# Editing a minibinder against peptidyl-tRNA hydrolase

Target, a peptidyl-tRNA hydrolase from Actinomycetes: MQLVLLRDKRFPAREVDACEAAARAVVSLLDDPRTAPGGPWHDAVQQWSDKRIRKIVRRASGKRWDDVQALDGVTVSQYPPADAAPGTGPAMVRAFVPAPVHPQPKQIDKLQVAGTNLPADGQSATSDSVVTIEINPRTNMTTGKACAQCGHAAQLAHEAMSTGTDDDRRALENWRRDGFRVRVVTPTVAHWDADIARVRVVDAGFTEFDGPTATTRARW

Starting binder, 94 residues: SQAKKVLEELVEKLRAMDDPEAQDDALVDAKKKVGFFIEPGPEALELFGDIAAYYLEKEEAEALDDGLFEIDDALMNGEITIDEAIELIEELIQ

Here is the predicted structure of the unmutated complex.
């Protein structure tokens, strides 16, 4: 699944708001009526879920951001708190209906994959969300990687709720009614080590020294 | 660095082109090549042969990728000409 993060240099978003927007965009797409059986997005999303679950976060601004709006997807805006640093803007992320066959649409293919590091300071402005996503405090992820991992944690939470108990189904209904809001937090190392969530995301790593790494968790 | 070499080749290509669509294709190709040094995937890490050399190449490639993003954005919005974009890419390499 491709995601595009709006990068506006004049009013940069906070990293936590981008992660929340990414998570909301992913699950809003997966839960969209158009993704349901018989809907126009169903087969593409189902094939992606069955064969590959990778999320790739790209960045765009100006005309390149405008051009991707023509592609099927869901855009989420996440607003900063009133006490955010002056000049802070909303985070905007569009999640795209997965392409059923390569290559990617040209509007996506032209976009850079490398993550911009957005300002990481500050706490989530989201309160009373059904789902909380935790970022491993030991990881040093770029904003793009953090967004992808939070999107994956949210997807796994949605799947666990969909196939879970009656209480899980009620939690999913409440989460849907709330617009799939999530609270993203970076816990202390002590808190992260002491508590195990129902949903856990592990990245395989890229070198012999980095190994598999837990990146995010989801709670509800 | 290998990412700087990619941008040096891009400058040569852009100077030889008059077609805006061909220039955009050359910019996109360069961005993909620089992006390889940032997120090459597990198999490509063996090609670097040294973990320390990989992290040094990645850090430089991230800076060049960020500069390319800014130049591409300015060019696409009509804020700069292609000749101005070429000059900025040359400055970015130095």

The target site is rich in positive charge, with Arg7 and Lys9 in a loop, Arg59 on a strand, and Lys63, Arg64 and Lys110 in helices. The binder faces it mainly with helices 2 and 4. All structures and outcomes here come from computational prediction, and none is measured.

Each variant is compared with its parent sequence, the best design so far. Edited residues are the binder's, and the partners they touch are the target's.

## Variant 1

Problem: Leu45 in helix 3 rests against Phe206 and Thr207. What does L45F do?

Solution: The modelled interface is essentially unchanged, so the parent sequence stays. Phe45 lies against Phe209, apparently trading one hydrophobic contact for another.

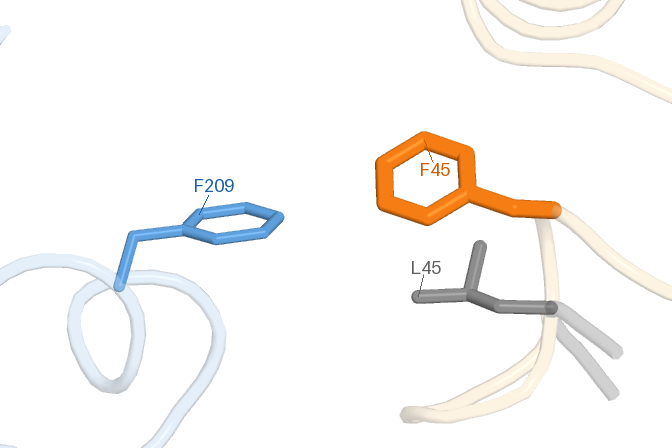
L45F near target Phe209, with the old binder overlaid on the new pose (old side chain gray, new orange, target blue). Each close-up shows one of several predicted models, with close polar atoms joined by dashes; the description keeps to bonds found in a majority of the models.

## Variant 2

Problem: Asp66 in helix 4 forms salt bridges with Arg7 and Arg59. How does D66E fare?

Solution: The modelled interface improves, and the edit is kept. Glu66 retains both bridges and adds a hydrogen bond to Thr116, probably helped by its longer reach.

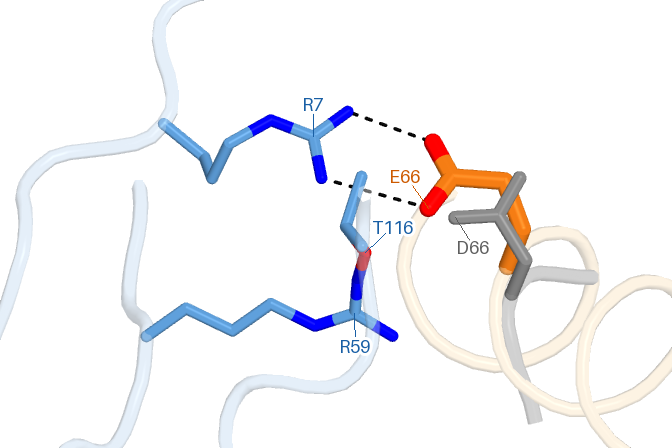
D66E with target Arg7, Arg59 and Thr116.

## Variant 3

Problem: Asn77 in helix 4 hydrogen-bonds to the backbone of Lys63. What follows from N77W?

Solution: The edit is computed to be unfavorable and is dropped. Trp77 leans on Gly62, which seems a poor substitute for the hydrogen bond.

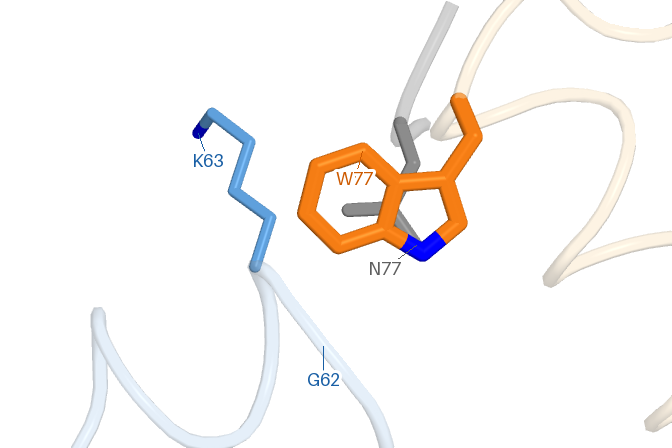
N77W with target Gly62 and Lys63.

## Variant 4

Problem: Asp65 in helix 4 pairs with Arg59 and hydrogen-bonds to Gln112 through both backbone and side chain. What about D65T?

Solution: The modelled interface deteriorates sharply, leaving no reliable placement for the binder, and the edit is discarded. Losing the carboxylate that engages both partners is the likely cause.

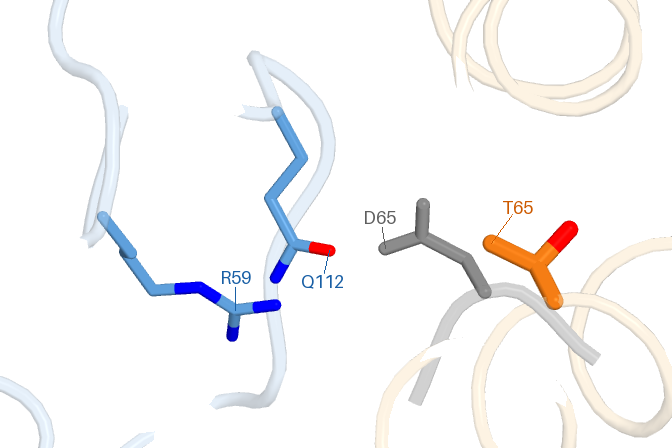
D65T with target Arg59 and Gln112.

## Variant 5

Problem: In helix 4, Glu70 grazes Lys9, and Met76 lies against Lys63 and Arg64. Glu46 in helix 3 has no steady partner. What do E46Q, E70Y and M76A do?

Solution: Together they are computed to be favorable and join the parent sequence. Tyr70 hydrogen-bonds to Arg7 and rests on Lys9, Ala76 only brushes its neighbors, and Gln46 remains free. No single edit can be credited.

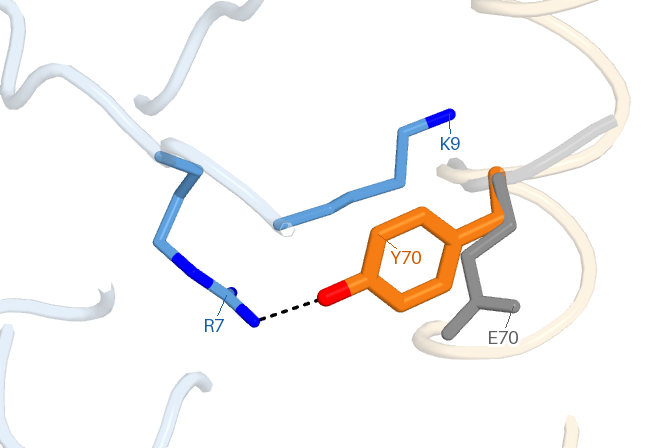
E70Y with target Arg7 and Lys9.

## Variant 6

Problem: In helix 4, Leu68 grazes Gln112, Ala76 brushes Lys63 and Arg64, and Asn77 bonds to the Lys63 backbone. Ala44 in helix 3 is free. How do A44E, L68P, A76V and N77T fare?

Solution: The set is computed to be strongly unfavorable and is dropped. The binder sits differently, with Val76 against Ser61 and Arg64, and Thr77 meeting Arg10 and Ser61. Proline may distort helix 4, though its effect is not isolated.

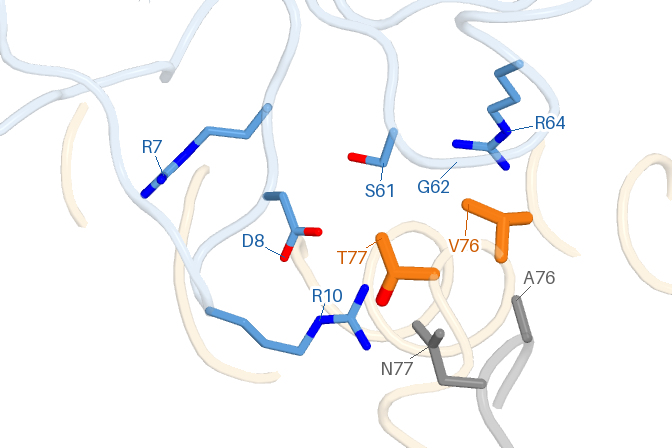
N77T and A76V near target Arg10, Ser61 and Arg64, with the old binder overlaid on the new pose.

## Variant 7

Problem: Asp65 holds Arg59 and Gln112, while Ala44 and the helix 5 residues Asp83 and Glu84 lack steady partners. What comes of A44S, D65F, D83E and E84Q?

Solution: The modelled interface deteriorates greatly, with no dependable pose, and nothing is kept. Given D65T, the loss of Asp65 is the leading suspect.

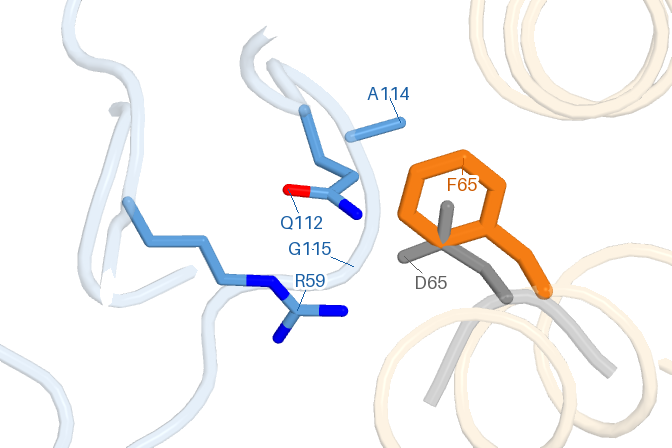
D65F with target Arg59, Gln112, Ala114 and Gly115.

## Variant 8

Problem: In a loop, Glu39 skims Val113, Ala114 and Thr142, and Gly41 skims Glu208. Glu91 in helix 5 is free. What do E39F, G41V and E91A do?

Solution: They are computed to be unfavorable and are set aside. Phe39 rests on Val113 and Val41 grazes Phe206, but binder Leu45 and Tyr54 lose contact with Glu208 and Phe209, respectively, which may outweigh the gain.

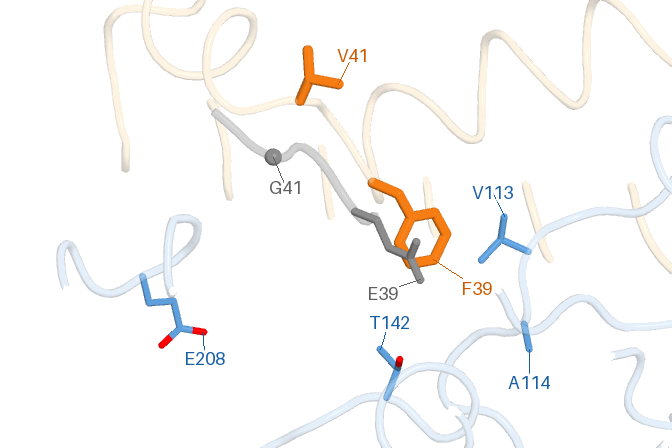
E39F and G41V with target Val113, Ala114, Thr142 and Glu208.

## Variant 9

Problem: Lys32 in helix 2 pairs with Asp109. In helix 3, Pro42 brushes Glu208 and Glu43 is free. How do K32E, P42A and E43P fare?

Solution: The modelled interface deteriorates markedly, so the parent sequence stays. None of the new residues makes steady contact. Reversing the charge opposite Asp109 is a plausible cause, though moving the proline could also matter.

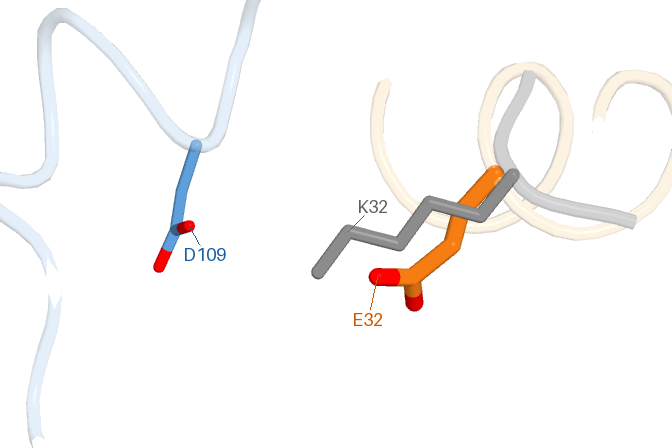
K32E with target Asp109.

## Variant 10

Problem: Phe69 in helix 4 nestles among Arg7, Arg59, Ala60, Ser61 and Gln112. In loops, Pro40 grazes Glu208 and Ile51 meets Phe209, while Ala44 is free. What about P40T, A44N, I51F and F69L?

Solution: The combination is computed to be highly unfavorable, gives no trustworthy pose, and is dropped. Leucine may fail to fill the ring's place, but the other edits could contribute.

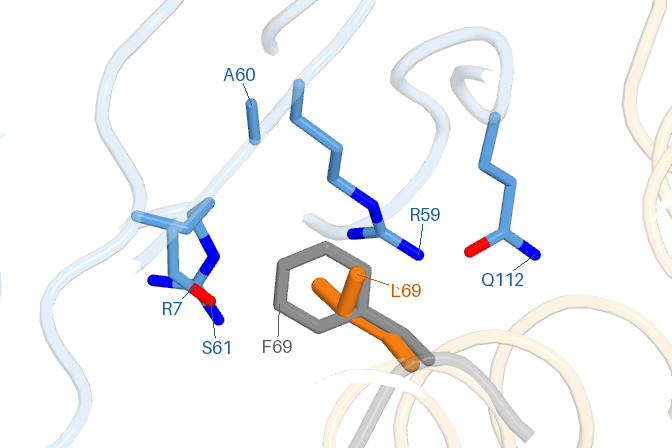
F69L with target Arg7, Arg59, Ala60, Ser61 and Gln112.

## Variant 11

Problem: Tyr70 hydrogen-bonds to Arg7 and rests on Lys9. What does Y70D do?

Solution: The edit is computed to be roughly neutral, and the parent sequence stays. Binder Asp70 and Glu66 both form salt bridges with Lys9, perhaps offsetting the lost hydrogen bond.

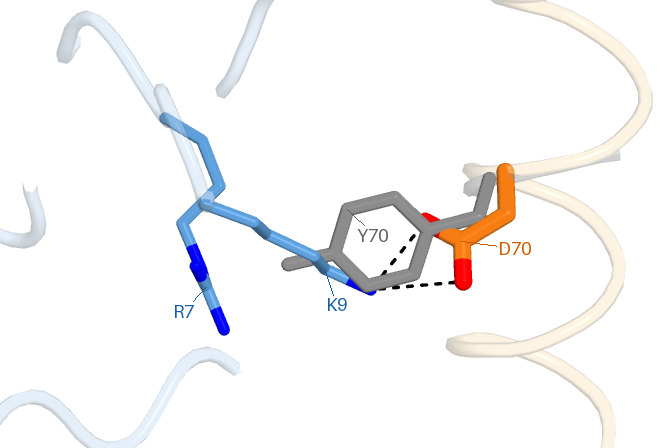
Y70D with target Arg7 and Lys9.

## Variant 12

Problem: Asp73 in helix 4 pairs with Lys9 and sits against Ser61. What follows from D73T?

Solution: The modelled interface deteriorates severely, the binder cannot be placed reliably, and the edit is discarded. Threonine branches close to the backbone, which may suit neither the helix nor the space beside Ser61.

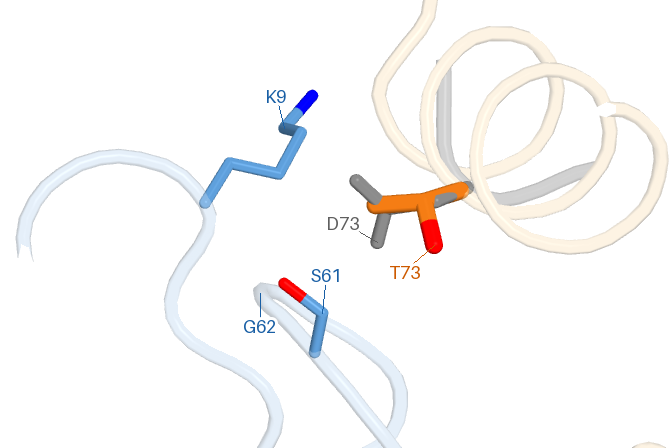
D73T near target Lys9, Ser61 and Gly62, with the variant overlaid on the earlier pose.

## Variant 13

Problem: Val28 in helix 2 touches Lys110, and Gly41 skims Glu208. Tyr70 contacts Arg7 and Lys9, and Asp73 contacts Lys9 and Ser61. What do V28T, G41I, Y70D and D73N do?

Solution: The modelled interface improves, and all four are carried forward. Thr28 still touches Lys110, Ile41 is free, and Asn73 hydrogen-bonds to Ser61. Binder Asp70 and Glu66 now pair with Lys9, which may make a charge at position 73 unnecessary. Y70D alone is neutral, so the gain appears to need at least one other edit.

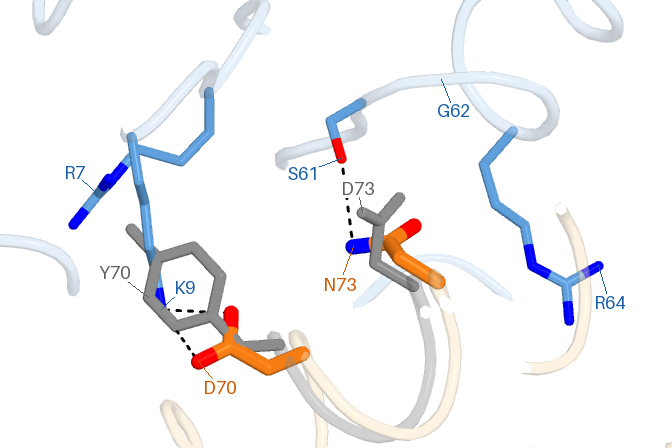
D73N and Y70D with target Arg7, Lys9, Ser61, Gly62 and Arg64.

## Variant 14

Problem: Glu62 in helix 4 lightly touches Gly115 and Thr142. How does E62L fare?

Solution: The modelled interface holds about level, and the edit is not adopted. Leu62 only grazes Gly115, suggesting a peripheral position.

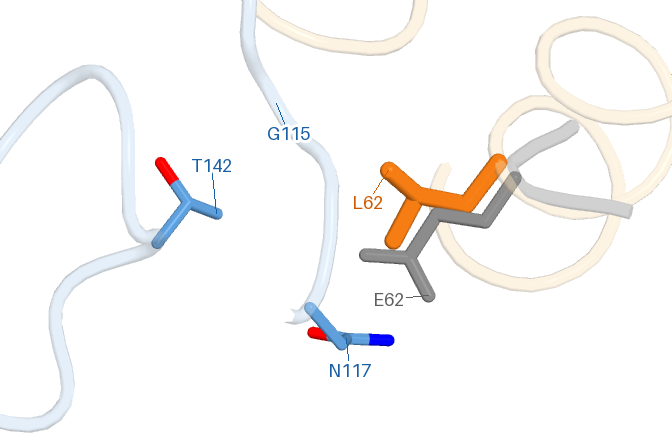
E62L with target Gly115, Asn117 and Thr142.

## Variant 15

Problem: Phe36 in helix 2 has no steady partner. What does F36H do?

Solution: It is computed to make little difference, probably because His36 is equally unengaged. The parent sequence stays.

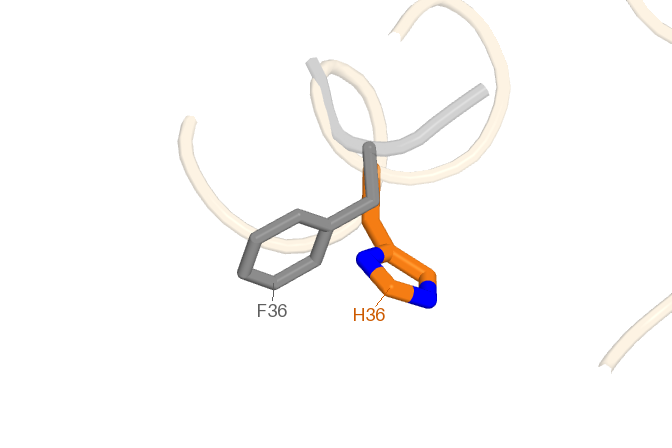
F36H, with no target residue near enough to draw.

## Variant 16

Problem: Ala76 now rests against Arg64. What comes of A76E?

Solution: The edit is computed to be unfavorable and is dropped. Glu76 forms salt bridges with Lys63 and Arg64 but also approaches target Asp67, whose repulsion may outweigh them.

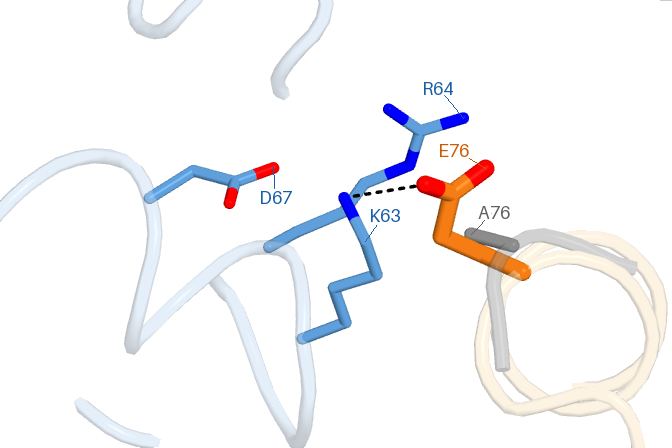
A76E with target Lys63, Arg64 and Asp67.

## Variant 17

Problem: Thr28 touches Lys110, Pro42 is now free, and Glu66 bridges Arg7, Lys9 and Arg59. What about T28K, P42D and E66N?

Solution: The modelled interface deteriorates steeply, with no credible pose, and nothing is kept. Neutralizing Glu66 and placing a positive charge beside Lys110 are both plausible causes.

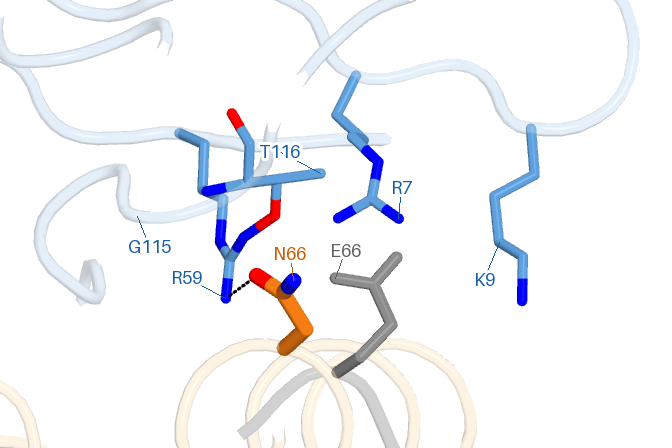
E66N with target Arg7, Lys9, Arg59, Gly115 and Thr116.

## Variant 18

Problem: Glu39 is now free, Glu66 bridges Arg7, Lys9 and Arg59, and Asp70 pairs with Lys9. How do E39D, E66L and D70L fare?

Solution: They are computed to be very unfavorable and are dropped. No reliable pose emerges, probably because the leucines cannot balance the target's clustered positive charges.

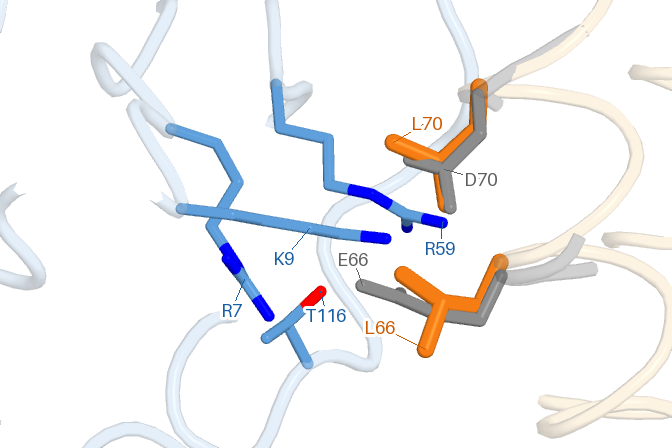
E66L and D70L near target Arg7, Lys9, Arg59 and Thr116, with the variant overlaid on the earlier pose.

## The final design

The best design is variant 13: SQAKKVLEELVEKLRAMDDPEAQDDALTDAKKKVGFFIEPIPEALQLFGDIAAYYLEKEEAEALDEGLFDIDNALANGEITIDEAIELIEELIQ

Relative to the start, it carries V28T, G41I, E46Q, D66E, E70D, D73N and M76A. Its modelled interface is greatly improved and is predicted with confidence.

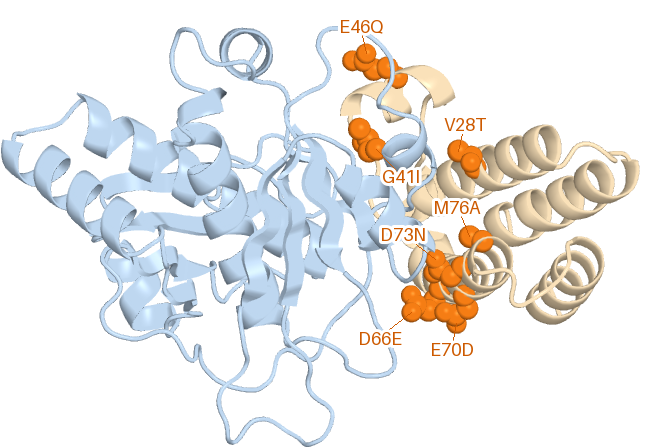
The final complex, with the target pale blue, the binder pale orange, and side chains that differ from the start as orange spheres.

## What this target wants

The predictions favor an acidic face on binder helix 4, with aspartate at 65 for Arg59 and Gln112, and glutamate at 66 for Arg7, Lys9 and Arg59. Binder Phe69 supplies broad aromatic packing, although it is never edited alone. Position 70 accepts tyrosine or aspartate, asparagines at 73 and 77 offer hydrogen bonds to Ser61 and the Lys63 backbone, and alanine suits 76.

Binder Glu21, Asp24, Lys32 and Asp72 add salt bridges, and Lys31 bonds to the backbone of target Lys110, though none is tested individually.

The predictions disfavor removing the acids at binder positions 65 and 66, or placing threonine at 73 or tryptophan at 77. Combined edits also caution against proline within helix 4 and charge reversal at 32. Even on this basic site, an added acid can be unfavorable, as at position 76 beside target Asp67.